# Mutations in a minibinder against a bacterial DNA repair methyltransferase

The target is a bacterial methylated-DNA--protein-cysteine methyltransferase.

Target sequence: MNYYQYQTVLGLLTICEENDAVIAINVGHYSENKGEKRESELIRRTYKQFVEYLDGKRKVFDLPLSLKGTDFQKQVWQALRDIPYGETRSYKQIAVAIGNPKAVRAVGMANNRNPLLIVVPCHRVIGTDGKMVGYAAGMDKKEFLLRLEGSLL

Starting binder sequence: GPRVTPEIKDGKARLVISDPERYTAQLNQRDGKFLLLFYRIPPEPEDGDNEPLLLAQYDGKKTTYRVLAKSPADKDIARQALEAFEEIVRRLQ

In silico complex, binder last:
Amino acid sequence: MNYYQYQTVLGLLTICEENDAVIAINVGHYSENKGEKRESELIRRTYKQFVEYLDGKRKVFDLPLSLKGTDFQKQVWQALRDIPYGETRSYKQIAVAIGNPKAVRAVGMANNRNPLLIVVPCHRVIGTDGKMVGYAAGMDKKEFLLRLEGSLL
Amino acid sequence: GPRVTPEIKDGKARLVISDPERYTAQLNQRDGKFLLLFYRIPPEPEDGDNEPLLLAQYDGKKTTYRVLAKSPADKDIARQALEAFEEIVRRLQ
């Protein structure tokens, strides 16, 4: 497992990869208990696409991903990946999409445990009172990303 | 003290920040629209994420913004960033 870190406008970005797939992208504090600090070709490619996205020049990521979590979490995260750039879904819509229409709160919890910031687009899920269920990286970042994508006025 | 000023060259804009180790900005310019995110960088990485100070947007007709800065010093630098943003919009729209 390799990880590397980059300073970005959003903060300290950590990208982790294992077995030629990206397994984590997060902003903020990083625990040093995960593999070797090494800027692999995949990590460098991931960072380049991340910067292109923040610059408004990229709408779709082309990266090998490996989502690690419970079966329910993976169902939610896969449904997030289906939300196109510039669109949003409600938590209820995601719950319906995964065949579990009563699991709205659990969808919100899984959304907040997204291992791949931006690349798995949990910021594209909103509610009528979306302020009550935040964004793991902060509501300021969620607002920025939605405005960048043109889905928030 | 720290300063934020606009720079416009060949129709492209950026914020010039005197203390880039303390503050950072992302300015997107596309199709006559502008989006600014302005943050304070914590003194140590262990002190947390970048702290939001200002989010500003020009949608092609009007500017909207939120000042997220809490301390007087952060409010002052956020105000400078907003003024720089508005100058950029005024000159490039």
């Amino acid at each position: 497992m390799n990880y590397y870190q980059y300073q970005t406008v959003l903060g300290l970005l950590t990208i982790c990869e294992e077995n030629d797939a990206v397994i984590a992208i997060n902003v903020g504090h990083y625990s040093e208990n995960k593999g070797e600090k090494r800027e692999s070709e995949l990590i460098r490619r991931t960072y380049k696409q991340f910067v292109e996205y923040l610059d408004g020049k990229r709408k779709v990521f082309d990266l090998p991903l490996s989502l690690k979590g419970t079966d329910f979490q993976k169902q939610v995260w896969q449904a997030l990946r289906d939300i196109p750039y510039g669109e949003t879904r409600s938590y209820k819509q995601i719950a319906v999409a995964i065949g579990n229409p009563k699991a709205v709160r659990a969808v919100g919890m899984a959304n907040n445990r997204n291992p791949l910031l931006i690349v798995v687009p949990c910021h594209r899920v909103i509610g009528t009172d979306g302020k009550m269920v935040g964004y793991a990286a902060g509501m300021d970042k969620k607002e920025f990303l939605l405005r960048l994508e043109g889905s928030l006025l | 003290g720290p300063r934020v000023t606009p720079e416009i060259k060949d129709g492209k804009a950026r914020l010039v920040i005197s203390d880039p180790e303390r503050y950072t900005a992302q300015l997107n310019q596309r199709d006559g629209k502008f989006l600014l995110l302005f943050y304070r960088i914590p003194p140590e990485p262990e002190d947390g994420d970048n702290e939001p100070l200002l989010l500003a947007q020009y949608d092609g007709k009007k500017t909207t913004y939120r000042v997220l800065a809490k301390s007087p010093a952060d409010k002052d630098i956020a105000r400078q960033a907003l003024e720089a943003f508005e100058e950029i919009v005024r000159r490039l729209q």

Every structure and outcome here is computed, not measured in an assay.

## The face of the binder's sheet

The first design carries L37V, on strand 4, where leucine rests against the target's helical F144. Predicted affinity after this mutation is improved, and the design becomes the running best. Valine still meets F144, though binder Q26 no longer does. Binder Y39 now reaches target V9, and binder N50 gains a backbone hydrogen bond with target L10. The shorter side chain may let its neighbours settle closer.

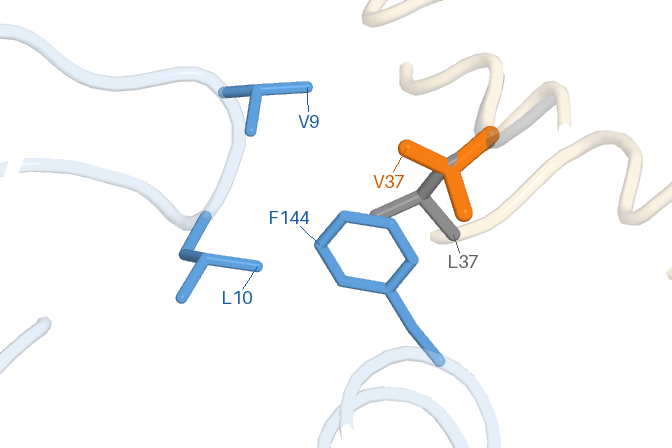
L37V, with the old side chain in gray, the new one in orange and target residues V9, L10 and F144 in blue. Throughout, dashed lines are the polar contacts of just the one model drawn; the text goes by what most predictions agree on, which may be fewer bonds.

N28V, on strand 3, replaces an asparagine that hydrogen-bonds to the backbone of target L54 and D55 and touches L148. The call is that predicted binding is sharply up, so V28 is carried forward with V37. Valine gives up the hydrogen bonds and lies against D55 and L148. A compact nonpolar group probably suits this leucine-flanked spot, and valine also favors a strand conformation.

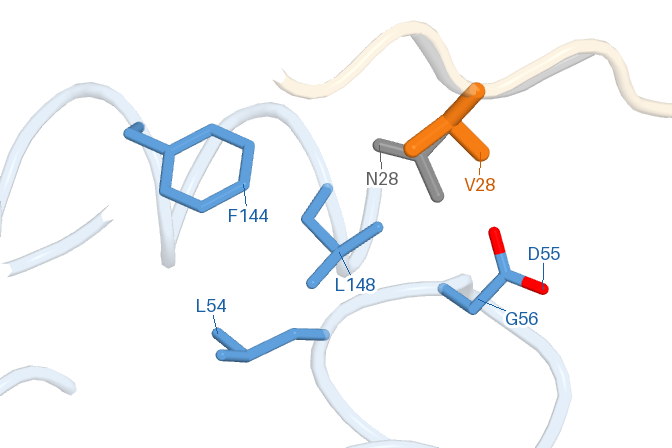
N28V among target residues L54, D55, G56, F144 and L148.

V37L puts leucine back where the binder's valine contacts target F144. With this mutation included, the binder is expected to fall far short of the running best, so valine stays. Leucine touches both V9 and F144 on the target, while binder Y39 loses V9. Together with the first design, this suggests that leucine takes up room the tyrosine uses better.

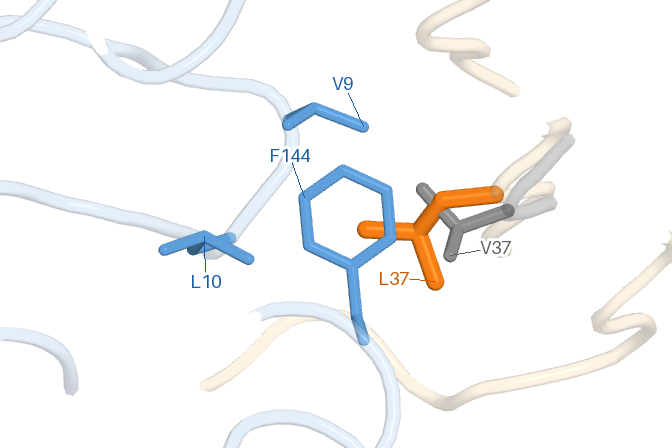
V37L beside target residues V9, L10 and F144.

## Around the target's V9 loop

N50S changes a binder loop asparagine that hydrogen-bonds to the backbone of target T8 and V9 and lies against L10 and G11. The predicted outcome is a large loss of affinity. Serine only grazes this stretch, and is probably too short to replace the amide's hydrogen bonds.

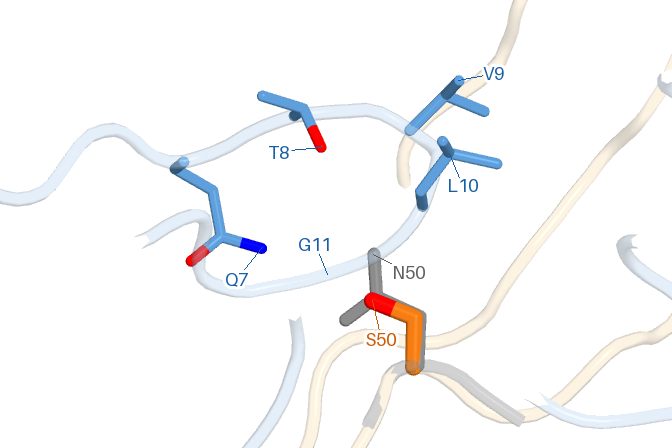
N50S alongside the target segment from Q7 to G11.

Y39H, on strand 4, replaces the tyrosine that leans on target V9 and hydrogen-bonds to D140. Mutated this way, the binder is predicted to bind much less strongly. Histidine bonds to the V9 backbone, and binder V37 picks up contact with V9, but the link to D140 is gone. The smaller ring seems unable to bridge the target's loop and helix.

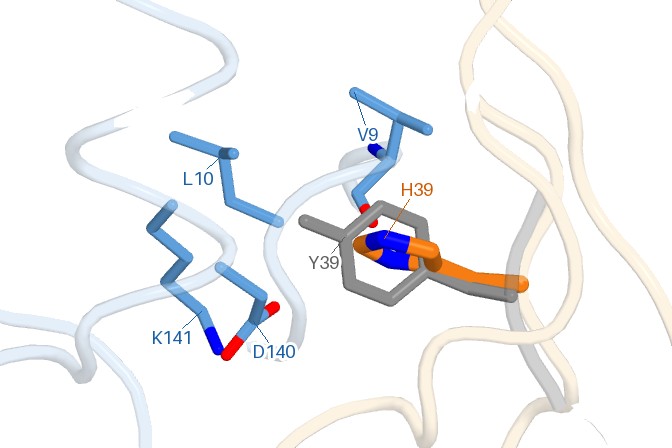
Y39H with target residues V9, L10, D140 and K141.

N50Y puts an aromatic ring in place of the binder amide that holds the backbone of target T8 and V9. Modelled affinity is greatly reduced. The complex cannot be placed reliably, so there are no new contacts to read. With serine also faring poorly, I suspect the loss of the amide matters beyond any added bulk.

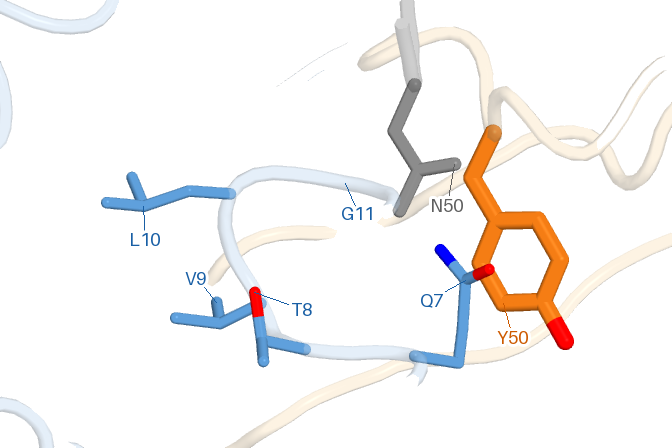
N50Y with target residues Q7, T8, V9, L10 and G11.

Q26M, on strand 3, removes a glutamine that touches target V9 and F144 and hydrogen-bonds to D55. Here the prediction is that binding is steeply down. Methionine keeps V9 and meets target L54, but has neither the F144 contact nor the hydrogen bond. Its length is similar, so the missing polar tip is a plausible cause.

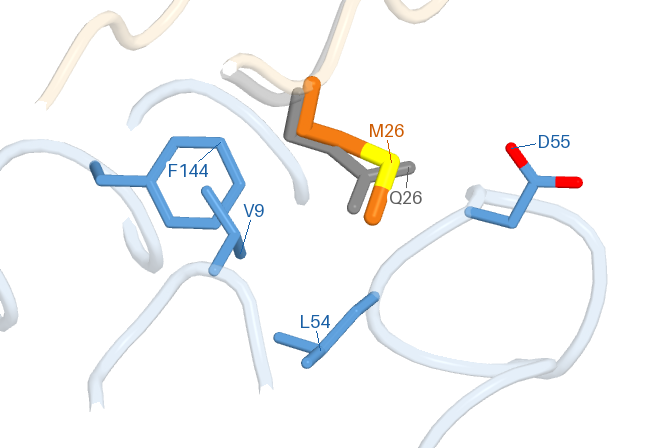
Q26M among target residues V9, L54, D55 and F144.

## The binder's long loop and strand 4

P45H alters a binder loop proline that only brushes target H29. With histidine there, the binder is expected to track the running best closely, and the mutation is not kept. Histidine finds no lasting partner, while binder D47 gains contact with H29 and binder L55 loses target R147. Position 45 appears to contribute little in this design.

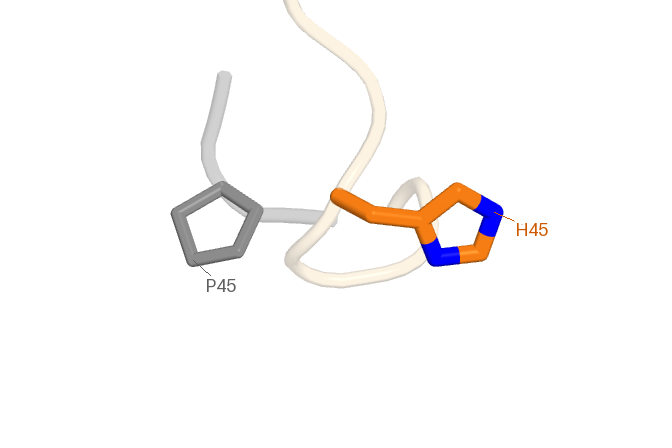
P45H, with the old binder laid onto the new pose and no target residue near enough to draw.

L35P, on strand 4, replaces a leucine nestled against F144, R147 and L148 of the target helix. The computed outcome is a loss of affinity. Proline retains F144 and R147 but misses L148, and binder R30 loses its hydrogen bond to the backbone of target G56. Proline has less reach and no backbone NH, so it may both thin the packing and disturb the strand.

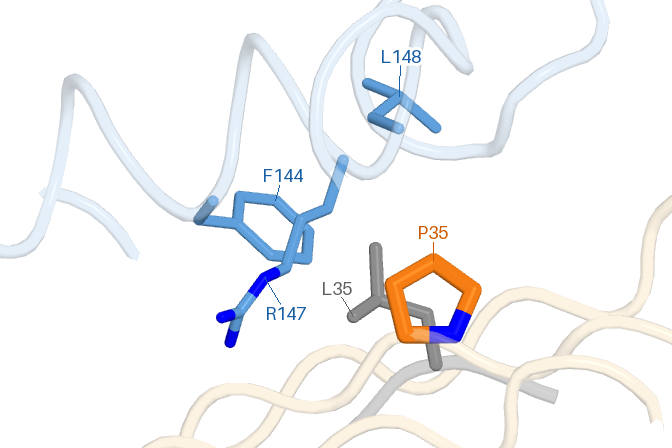
L35P against target residues F144, R147 and L148.

P42Y changes a binder loop proline with no persistent target contact. The resulting binder is predicted to bind less strongly. Tyrosine does not engage the target either, so direct contacts do not explain this. Binder N50 does lose its hydrogen bond to target T8 and its contact with L10, hinting that the proline helps shape the loop.

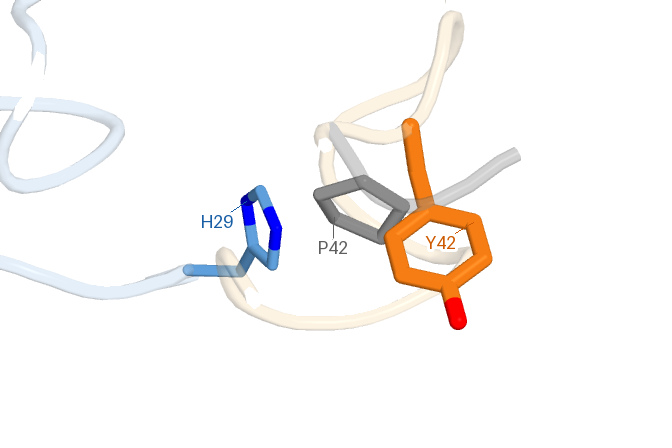
P42Y with target residue H29.

## Strand 3 and the target's N-terminal stretch

T24D, on strand 3, introduces a charge where threonine sits against target V9. Predicted affinity after the mutation is reduced. Aspartate still touches V9 and nothing shifts elsewhere, so the contacts offer no explanation. A carboxylate may be costly beside a nonpolar side chain, and aspartate is a poorer strand former than threonine.

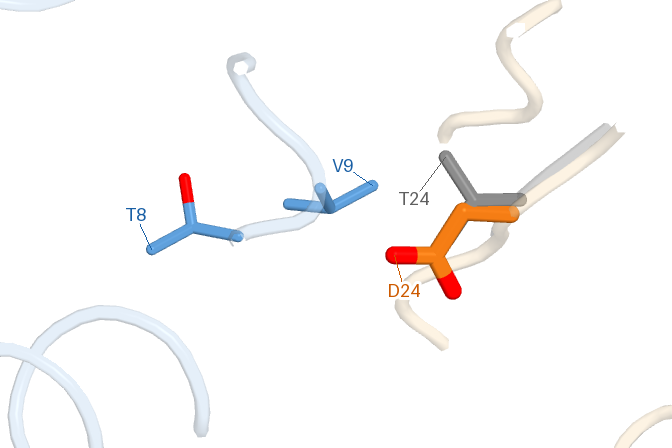
T24D beside target residues T8 and V9.

Q26N and Y39S together shorten two binder residues that touch target V9. The glutamine also meets target F144 and bonds to D55, while the tyrosine bonds to D140. The call for the pair is that predicted binding is far down. No dependable arrangement of the complex emerges. Lost reach at the centre of the interface is a reasonable guess, but the two effects cannot be separated.

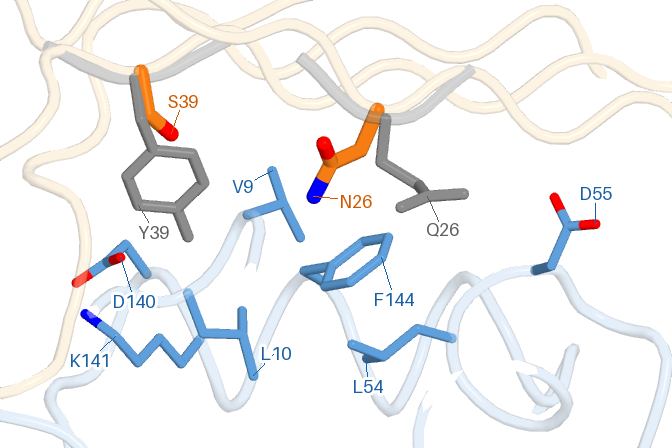
Q26N and Y39S laid onto the earlier design's pose, with target residues including V9, D55, D140 and F144.

N50F sets a wholly nonpolar ring where the binder's asparagine bonds to the backbone of target T8 and V9. With it, the binder is expected to trail the running best by a wide margin. As with tyrosine, the binding geometry is too uncertain to interpret. Phenylalanine's side chain cannot make the amide's hydrogen bonds, which again seems the likely cost.

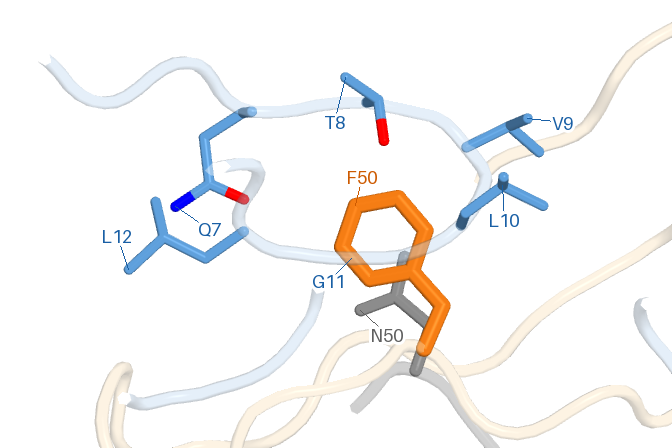
N50F laid onto the earlier design's pose, beside target residues Q7 to L12.

The next design pairs T24I, where the strand 3 threonine contacts target V9, with D47T, where a loop aspartate skims target H29. So mutated, the binder is predicted to bind more strongly, and both mutations enter the running best. Isoleucine spreads across target Q7, T8 and V9, whereas T47 remains only marginally in touch with H29. Binder I41 gains target Q7, P45 gains L12 and Y39 gains K141, although binder D49 loses K141 and N50 loses L10. Broader packing by isoleucine is an appealing explanation, but neither mutation is tested alone, so the credit belongs to the pair.

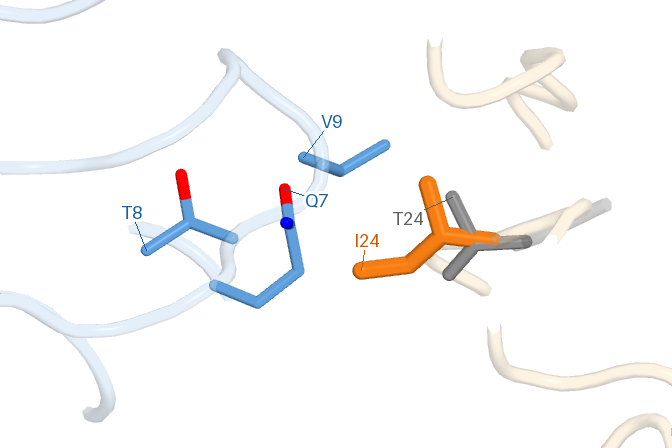
T24I against target residues Q7, T8 and V9.

E46Y and N50F put two aromatic rings into the binder's loop. The glutamate lies against target L12 and pairs backbone to backbone with Y30, while the asparagine bonds to the backbone of target T8 and V9 and, through its own backbone, to K141. The predicted outcome is a large loss of affinity, and neither is kept. Y46 only glances off target Q7 and L12, and F50 rests on Q7 and G11 without hydrogen bonds. Binder I24 and I41 both lose Q7, perhaps displaced by the ring. N50F alone was very costly in the earlier background, so it may account for this result, leaving the effect of E46Y unknown.

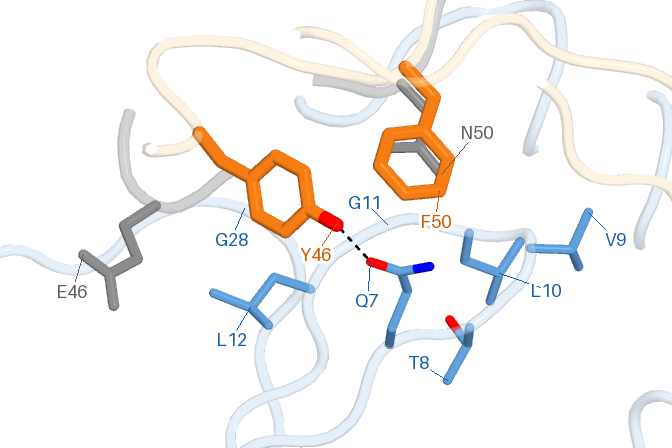
E46Y and N50F with target residues Q7 to L12 and G28.

## The interface as a whole

The best design overall carries T24I, N28V, L37V and D47T. It is predicted to bind far better than the start, and its interface is modelled with confidence.

Final binder sequence: GPRVTPEIKDGKARLVISDPERYIAQLVQRDGKFLLVFYRIPPEPETGDNEPLLLAQYDGKKTTYRVLAKSPADKDIARQALEAFEEIVRRLQ

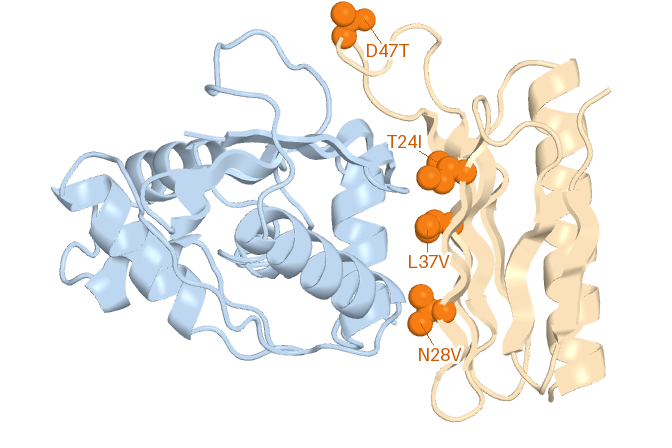
The whole final complex, with the target in pale blue, the binder in pale orange and side chains that differ from the start as orange spheres.

The predictions favor a binder sheet that covers the target's V9, F144 and L148 with nonpolar side chains of the proper size. That means valine at binder position 28, valine in preference to leucine at 37, and leucine at 35 along the target helix. Isoleucine at 24 is favored in combination with threonine at 47.

They also favor particular polar groups. Binder position 50 wants asparagine to hold the backbone of target T8 and V9, and 39 wants tyrosine to span target V9 and D140. Position 26 prefers glutamine to methionine, although its hydrogen bond to target D55 is absent from the final model and may not be the whole reason. Binder Q57 hydrogen-bonds to target R147 and binder R66 forms a salt bridge with target E143, but neither is varied here.

The predictions argue against serine or aromatic rings at binder position 50, histidine at 39, shortening 26 and 39 together, aspartate at 24 and proline within the strand at 35. They also favor keeping proline over tyrosine at 42, even though it has no lasting contact with the target.